# Reading a nanobody interface on a MerR-type protein

A glutamate stands on one helix of our target, with a valine and an isoleucine close by: a negative charge beside a greasy patch. What should a binder offer such a surface? The target is a bacterial HTH MerR-type domain-containing protein, and the binder is a nanobody of 122 residues.

Target sequence: MAHPASNRGSSHGPQPSFGDLDKPLYTISVAAEILETHPRTLMLYEDAGLIEPFRTSTNRRRYSQRDISKVQVIQHLTREKGVTLAGVRHILSLFETMKRHRVEPPADLREVFDRYSQII

Starting nanobody: QVQLQESGGGLVQAGGSLRLSCAASGSTSGIKAMGWYRQAPGKEREFVATILNTGSIMYADSVKGRFTISRDNAKNTVYLQMNSLKPEDTAVYYCAVLGSESGPVKLFELYWGQGTQVTVSS

Modelled complex:
Amino acid sequence: MAHPASNRGSSHGPQPSFGDLDKPLYTISVAAEILETHPRTLMLYEDAGLIEPFRTSTNRRRYSQRDISKVQVIQHLTREKGVTLAGVRHILSLFETMKRHRVEPPADLREVFDRYSQII
Amino acid sequence: QVQLQESGGGLVQAGGSLRLSCAASGSTSGIKAMGWYRQAPGKEREFVATILNTGSIMYADSVKGRFTISRDNAKNTVYLQMNSLKPEDTAVYYCAVLGSESGPVKLFELYWGQGTQVTVSS
């Protein structure tokens, strides 16, 4: 008997509740492990204003699923498109503007724009 | 692309034990983490435990020392052994799987099971 979860869960069902995507889940070490990167890199992205992880009452970082997805977009732009970190900030800002005004991105950035638009 | 089948919930007396199972099928090669969340009546869904494909494990503070997460990689199945159960553990328990899609931009997606009811009577 097939479970219904996959048909409604991640890509086709109602918008997940606000807390599901933004729920602080991962410590910095776990997030870095998932993302195949180093904690220092995540701190650099935060310092650059590209992510803003939740801070516990003891000031420890917790990353949400949305944070993980944002880092994956940054990784794609730096690793696959050769963009510097400063350039990533500008490109993401342009993506946000394009989304607001319903403007299509350049063809070579369409897929990453579409994915980023789903998480902002 | 990932289908989840949960089992193992039920009614148990306080101090008792239950073992939850969640089998993942479909596009399982991209799974990075498997875990459990729970939602009690009138409350928001909360994190319980996760295990990464590397073997790294994280628990919520409220369950440390009582719950144990484990995984059978051959079966793509995650387990939650729940010992010393308390009435406040009563909730619907959801399996959650962090996986990736194929394609040039492979963002991780969080897939959810249907949930299994755990009721701990006092």

Every structure and outcome here is a computed estimate, and none has been measured. Numbering runs sequentially along each chain, without an antibody scheme.

At the start, the nanobody's CDR2 loop covers the target's Val30, Glu33 and Ile34, while CDR3 reaches toward the target's Gln72 and Arg115. We compare each mutant with the incumbent, the best design so far.

## Glutamate 109 to leucine

Would changing glutamate 109 to leucine make binding weaker or stronger? Probably neither; the prediction is roughly equal. In CDR3, Glu109 forms a salt bridge with the target's Arg115. Leucine finds no lasting partner and the nanobody repositions, yet nothing seems lost overall, so that bridge may be worth little. We keep the starting design.

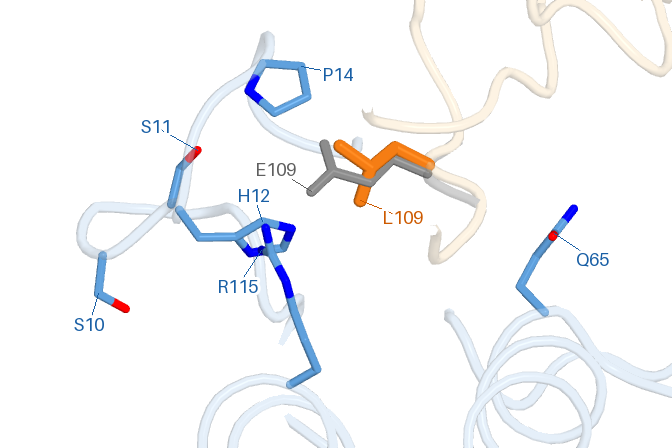
Glutamate 109 to leucine, with the old side chain gray, the new one orange and target residues, including Gln65 and Arg115, blue. These views use one predicted model apiece and draw its polar contacts as dashes; the discussion ignores those that don't recur across predictions.

## Leucine 98 to glutamine

Is leucine 98 to glutamine an upgrade or a downgrade? A predicted downgrade, so we leave it. This CDR3 leucine rests against the target's Ile34, whereas glutamine hydrogen-bonds to the target's Gln65. The nanobody moves, its Lys106 loses a backbone hydrogen bond to the target's Gln72, and its Glu44 approaches the like-charged target Asp20. The new polar bond apparently cannot repay these costs.

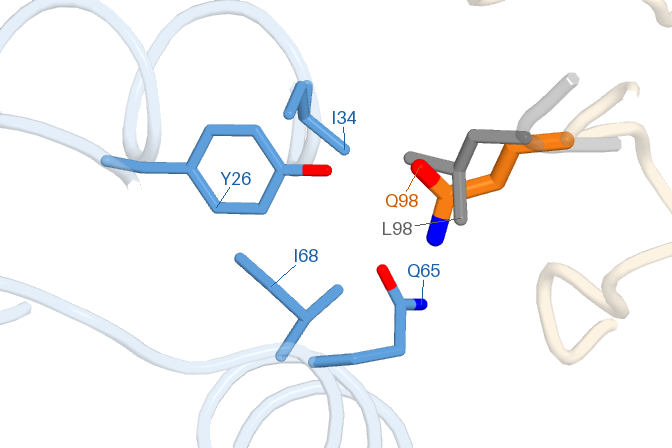
Leucine 98 to glutamine, near the target's Ile34 and Gln65.

## Serine 56 to threonine

How should we characterise serine 56 to threonine? As favourable: modelled binding improves, and this mutant becomes the incumbent. Both side chains offer a hydroxyl from CDR2 to the target's Glu33. Threonine's extra methyl may hold that hydroxyl more steadily. Nearby, the nanobody's Met58 takes over from its Tyr37 in touching the target's Leu25.

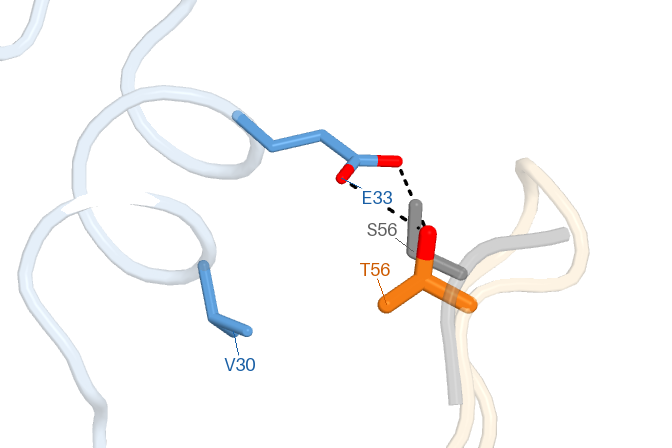
Serine 56 to threonine, beside the target's Val30 and Glu33.

## Leucine 107 to serine

Does leucine 107 to serine reduce affinity? Yes, predicted affinity falls, and the incumbent stays. From CDR3, leucine lies across the target's Ser69, Gln72 and Arg115; the short serine reaches only Arg115. The neighbouring Phe108 also lets go of the target's Ile68. Even polar residues have carbon stretches to bury, and leucine probably covers them better.

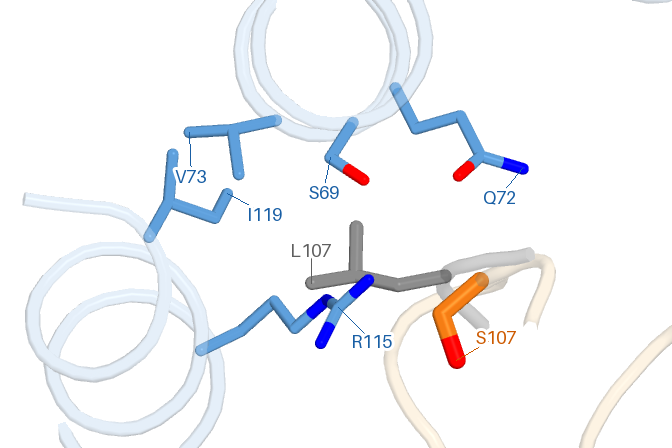
Leucine 107 to serine, among the target's Ser69, Gln72 and Arg115.

## Glutamate 109 to lysine

Does glutamate 109 to lysine weaken the interaction? No, it is predicted to tighten, giving us a new incumbent with Thr56 and Lys109. Before this replacement, Glu109 only grazes the target's Gln65. Lysine has no persistent partner, and as the nanobody resettles, its Leu107 leaves the target's Ser69. The contacts do not explain the gain.

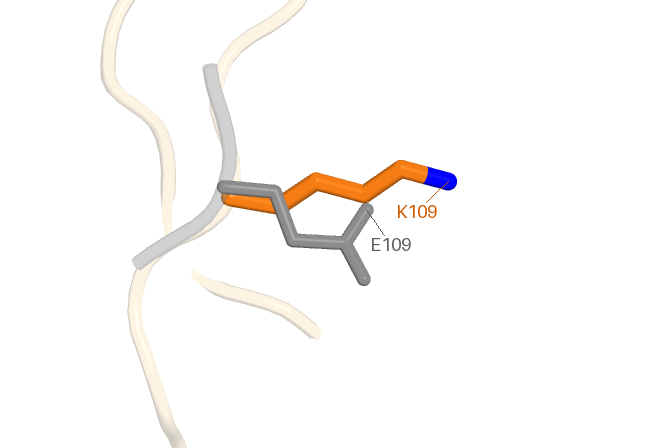
Glutamate 109 to lysine, with no target residue close enough to draw.

## Threonine 54 to valine and leucine 107 to alanine

What should we expect from threonine 54 to valine with leucine 107 to alanine? Greatly diminished binding, by prediction, so neither is kept. In CDR2, valine mimics threonine's shape but lacks the hydroxyl that bonds to the target's Glu33. Alanine keeps contact with the target's Arg115 but loses Gln72. The nanobody shifts, and its Glu101 loses a salt bridge to that arginine. Either replacement could be responsible.

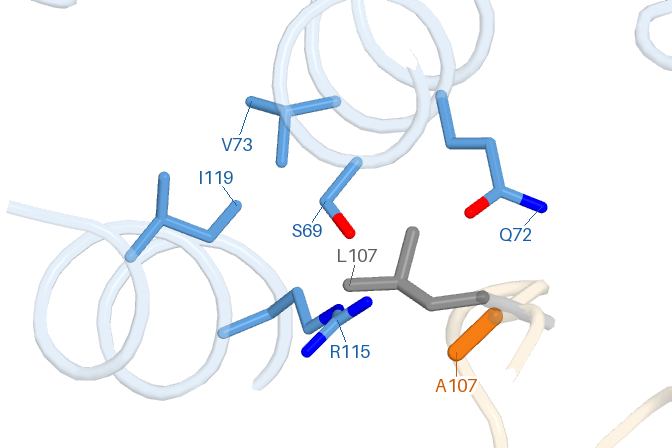
Leucine 107 to alanine, near the target's Gln72 and Arg115.

## Leucine 52 to lysine and lysine 106 to threonine

Would leucine 52 to lysine with lysine 106 to threonine bind more weakly or more strongly? Far more weakly, the prediction says, and we discard both. Leu52 of CDR2 nestles among the target's Val30, Glu33 and Ile34, while Lys106 bonds to the target's Gln72 through its backbone. The mutant cannot be placed reliably. Putting a charge on a greasy patch is a plausible cause, but the replacements are not separated.

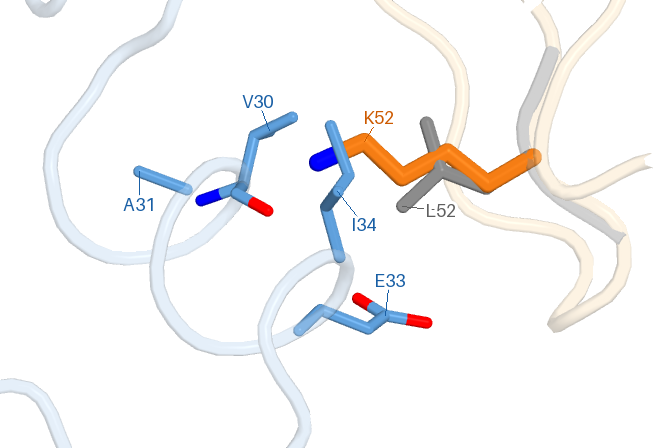
Leucine 52 to lysine, laid onto the earlier design's pose beside the target's Val30, Glu33 and Ile34.

## Proline 104 to valine and leucine 107 to glutamine

Is proline 104 to valine with leucine 107 to glutamine a step up or down? A step down in predicted binding; the incumbent holds. Valine preserves proline's contact with the target's Glu111. Glutamine gains hydrogen bonds to the target's Ser69 and Arg115 but leaves Gln72, as does the backbone of the nanobody's Lys106. Added hydrogen bonds guarantee nothing, although losing proline's stiffness in CDR3 may also contribute.

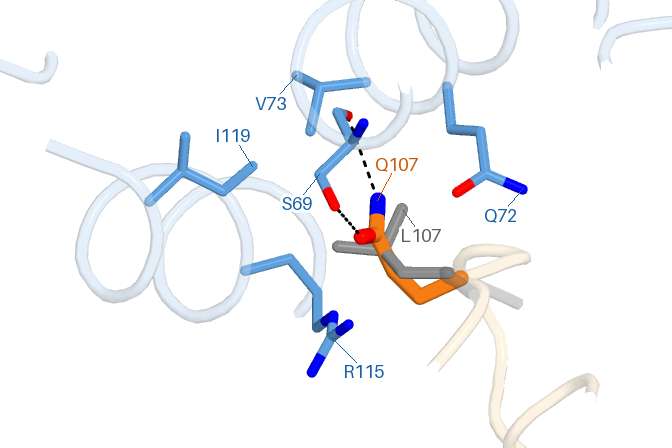
Leucine 107 to glutamine, among the target's Ser69, Gln72 and Arg115.

## Glycine 99 to arginine

How would you describe the effect of glycine 99 to arginine? Neutral: computed binding is about the same, and we keep glycine. Neither residue at this CDR3 position engages the target consistently, which may be why so large a change passes unnoticed.

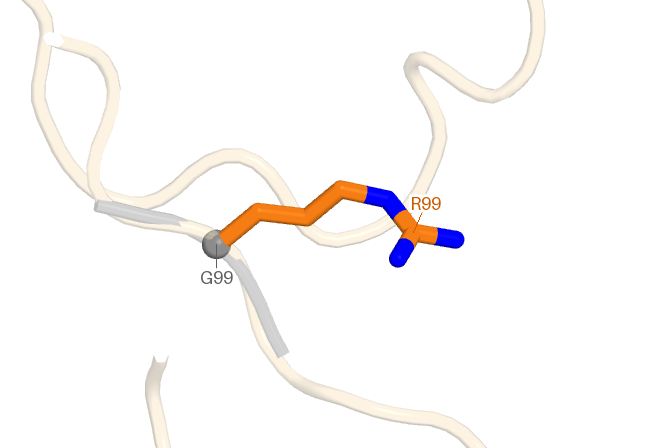
Glycine 99 to arginine, with no target residue within drawing range.

## Leucine 107 to serine and phenylalanine 108 to tryptophan

Does leucine 107 to serine with phenylalanine 108 to tryptophan lower affinity? Yes, predicted affinity drops sharply, and both are dropped. Phe108 lies against the target's Ile34, Ile68 and Gln72. Tryptophan makes backbone hydrogen bonds to the target's Gln65 and Gln72 but loses both isoleucines, perhaps because its ring is too large. Serine bonds to the target's Arg115 and leaves Gln72. Since serine alone already fared worse, we cannot lay everything on tryptophan.

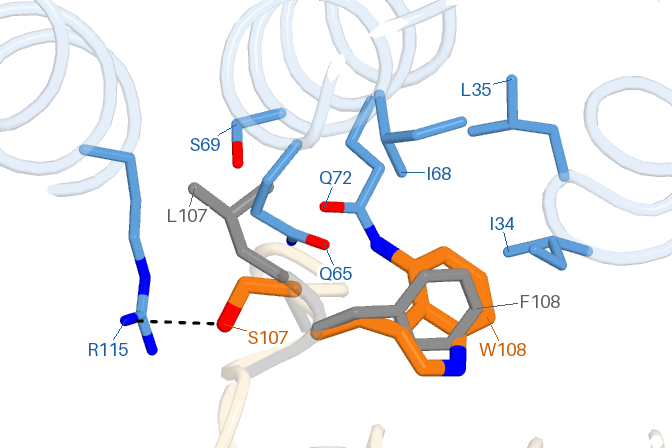
Leucine 107 to serine and phenylalanine 108 to tryptophan, near the target's Ile34, Ile68, Gln72 and Arg115.

## Threonine 56 to aspartate and phenylalanine 108 to asparagine

Does threonine 56 to aspartate with phenylalanine 108 to asparagine loosen the interaction? Yes, severely in the prediction, which finds no dependable arrangement; the incumbent remains. Aspartate would bring a negative charge to the target's Glu33, where threonine donates a hydrogen bond. Asparagine would remove the ring covering the target's Ile34 and Ile68. Either could suffice.

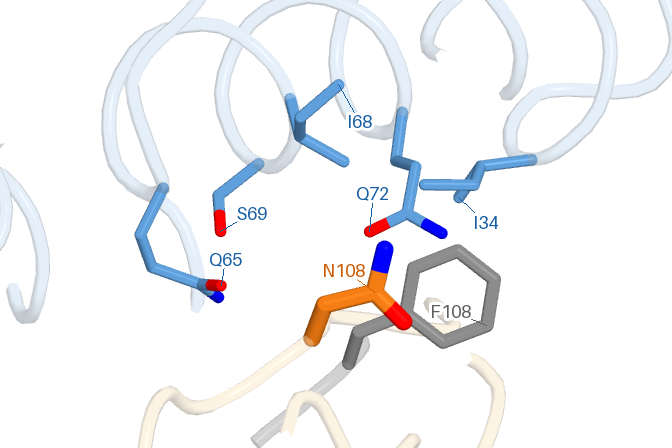
Phenylalanine 108 to asparagine, near the target's Ile34, Ile68 and Gln72.

## Lysine 32 to valine

In brief, what is the expected effect of lysine 32 to valine? Essentially none, so lysine stays. This CDR1 residue forms a salt bridge with the target's Glu36, while valine merely brushes the target's Ile34. The bridge may contribute little because water competes well for exposed charges.

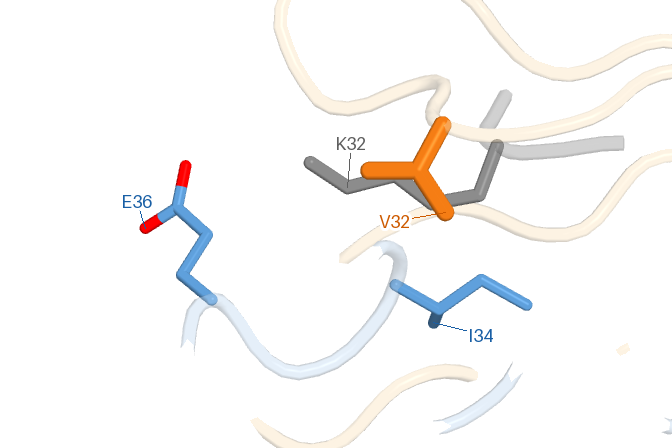
Lysine 32 to valine, beside the target's Ile34 and Glu36.

## Leucine 52 to tyrosine

Would leucine 52 to tyrosine bind less tightly than the incumbent, or more? Much less tightly, by prediction, and it is set aside. Leucine's fit among the target's Val30, Glu33 and Ile34 gives way to a complex that cannot be modelled with confidence. Here position 52 changes alone, suggesting that the spot needs a compact, nonpolar shape.

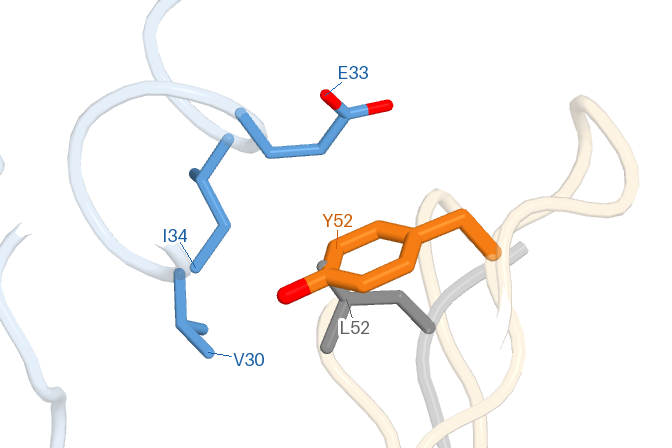
Leucine 52 to tyrosine, by the target's Val30, Glu33 and Ile34.

## Threonine 54 to arginine and methionine 58 to isoleucine

Is threonine 54 to arginine with methionine 58 to isoleucine an upgrade or a downgrade? A large predicted downgrade, so neither goes forward. Arginine touches the target's Glu33, but loses threonine's hydrogen bond and forms no salt bridge. Met58 of CDR2 spans the target's Leu25, Tyr26 and Val30; the shorter, branched isoleucine holds none of them. The nanobody shifts and its Leu98 leaves the target's Ile34. The blame cannot be divided.

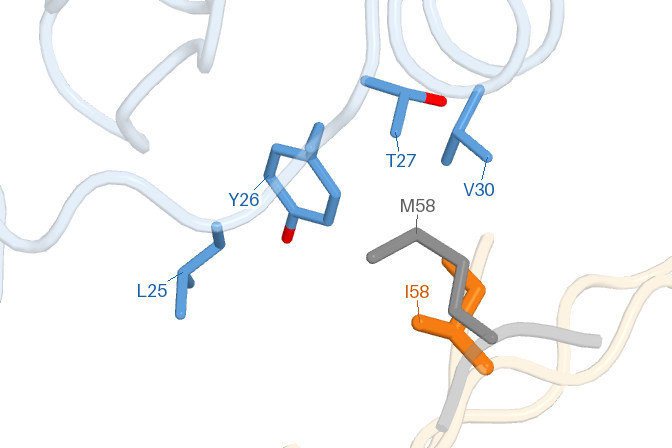
Methionine 58 to isoleucine, near the target's Leu25, Tyr26 and Val30.

## Leucine 52 to asparagine and threonine 54 to proline

How do we characterise leucine 52 to asparagine with threonine 54 to proline? As very unfavourable: predicted binding suffers greatly, and the incumbent stands. No trustworthy docking emerges. Asparagine would put a polar group against the target's Val30 and Ile34, while proline would remove the hydroxyl serving the target's Glu33 and might bend CDR2.

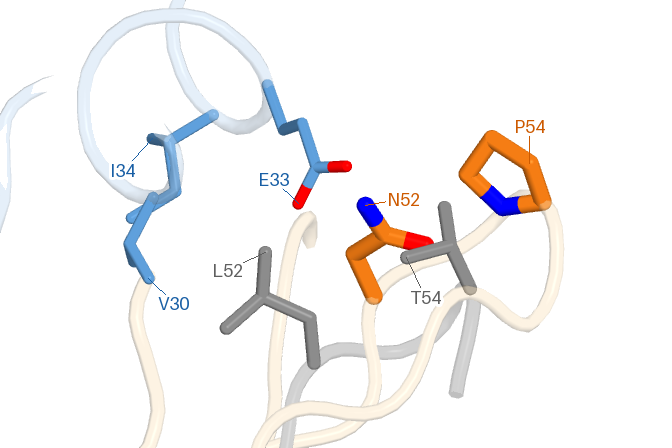
Leucine 52 to asparagine and threonine 54 to proline, near the target's Val30, Glu33 and Ile34.

## Leucine 52 to histidine and valine 105 to asparagine

Does leucine 52 to histidine with valine 105 to asparagine cost affinity? Yes, a great deal in the prediction, and we keep neither. Val105 of CDR3 tucks among the target's His76, Glu111, Val112 and Arg115, while Leu52 covers the patch at the target's Val30 and Ile34. Both become polar, and the mutant's placement is uncertain. Given the other results at position 52, this tells us little about valine itself.

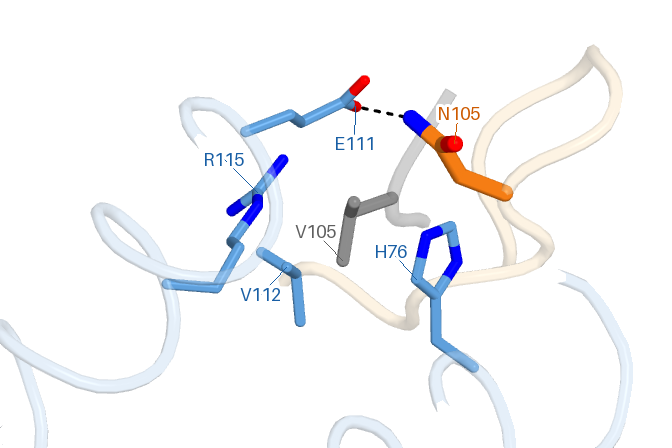
Valine 105 to asparagine, among the target's His76, Glu111, Val112 and Arg115.

## Serine 100 to leucine and leucine 110 to arginine

Does serine 100 to leucine with leucine 110 to arginine weaken the interaction? No, the modelled interaction strengthens, and both join the incumbent. Neither original CDR3 residue holds the target steadily. Now Leu100 skims the target's Gln72, and Arg110 lightly meets the target's Asp20, Leu25, Tyr26 and Gln65.

As the nanobody adjusts, its Lys32 reaches the target's Ile34 and its Phe108 gains a backbone hydrogen bond to the target's Gln65. Its Lys106 loses the bond to the target's Gln72, which therefore seems dispensable. The gain may come from this reseating, and neither replacement can claim it alone.

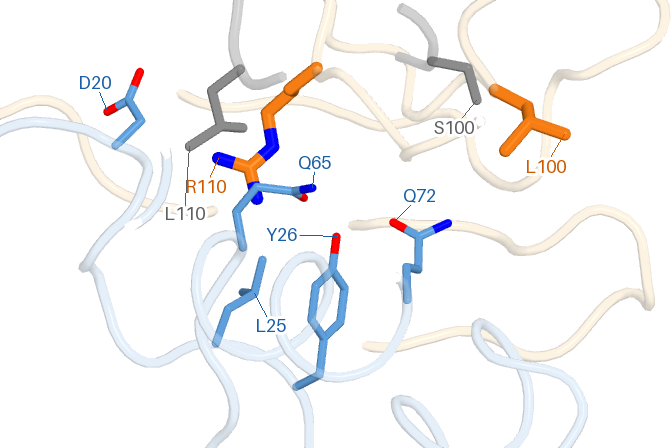
Serine 100 to leucine and leucine 110 to arginine, near the target's Asp20, Leu25, Tyr26, Gln65 and Gln72.

## Methionine 58 to aspartate

What, should methionine 58 to aspartate do? It is expected to diminish binding greatly, so methionine stays. Aspartate still reaches the target's Val30 but gives up Leu25 and Tyr26. The nanobody moves, its Phe47 leaves the target's Leu25, and its Thr54 sits less closely against the target's Glu33. As isoleucine hinted, this surface seems to need a long, flexible, nonpolar side chain.

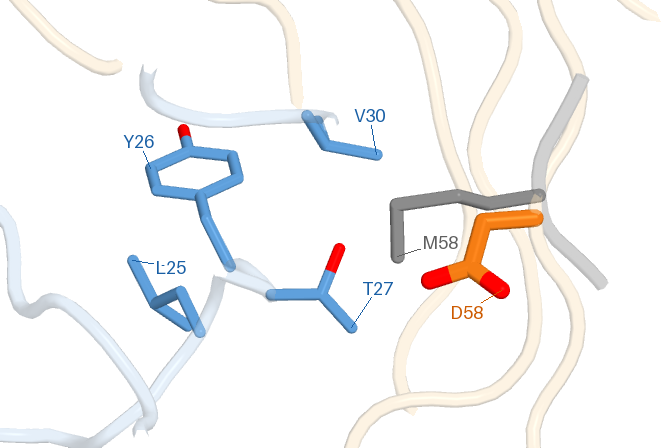
Methionine 58 to aspartate, beside the target's Leu25, Tyr26 and Val30.

## The resulting design

The best design overall carries serine 56 to threonine, serine 100 to leucine, glutamate 109 to lysine and leucine 110 to arginine. It is predicted to bind far better than the start, with a confidently modelled interface.

Final nanobody: QVQLQESGGGLVQAGGSLRLSCAASGSTSGIKAMGWYRQAPGKEREFVATILNTGTIMYADSVKGRFTISRDNAKNTVYLQMNSLKPEDTAVYYCAVLGLESGPVKLFKRYWGQGTQVTVSS

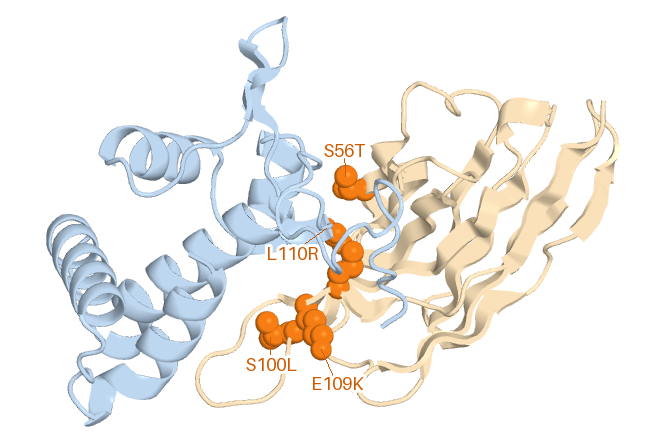
The final complex, with the target pale blue, the nanobody pale orange and the side chains that differ from the start as orange spheres.

## What does this target want?

Around the target's Glu33, the predictions favour small hydroxyl donors, Thr54 and Thr56, flanked by nonpolar cover: Leu52 over the target's Val30 and Ile34, and Met58 across its Leu25 and Tyr26.

In CDR3 they favour Leu98 against the target's Ile34, and Leu107 along its Gln72 and Arg115. Phe108, over the target's Ile34 and Ile68, and Val105, by its His76 and Val112, also look worth keeping, though they, like Thr54, were changed only in pairs. Lys109 and the pairing of Leu100 with Arg110 are favoured for less evident reasons, while positions 32 and 99 tolerate the replacements tried.

The predictions argue against bulky or polar residues at position 52, acids at position 58, and shrinking Leu107. Above all, they discourage trading a well-fitted hydrophobic contact for a new hydrogen bond.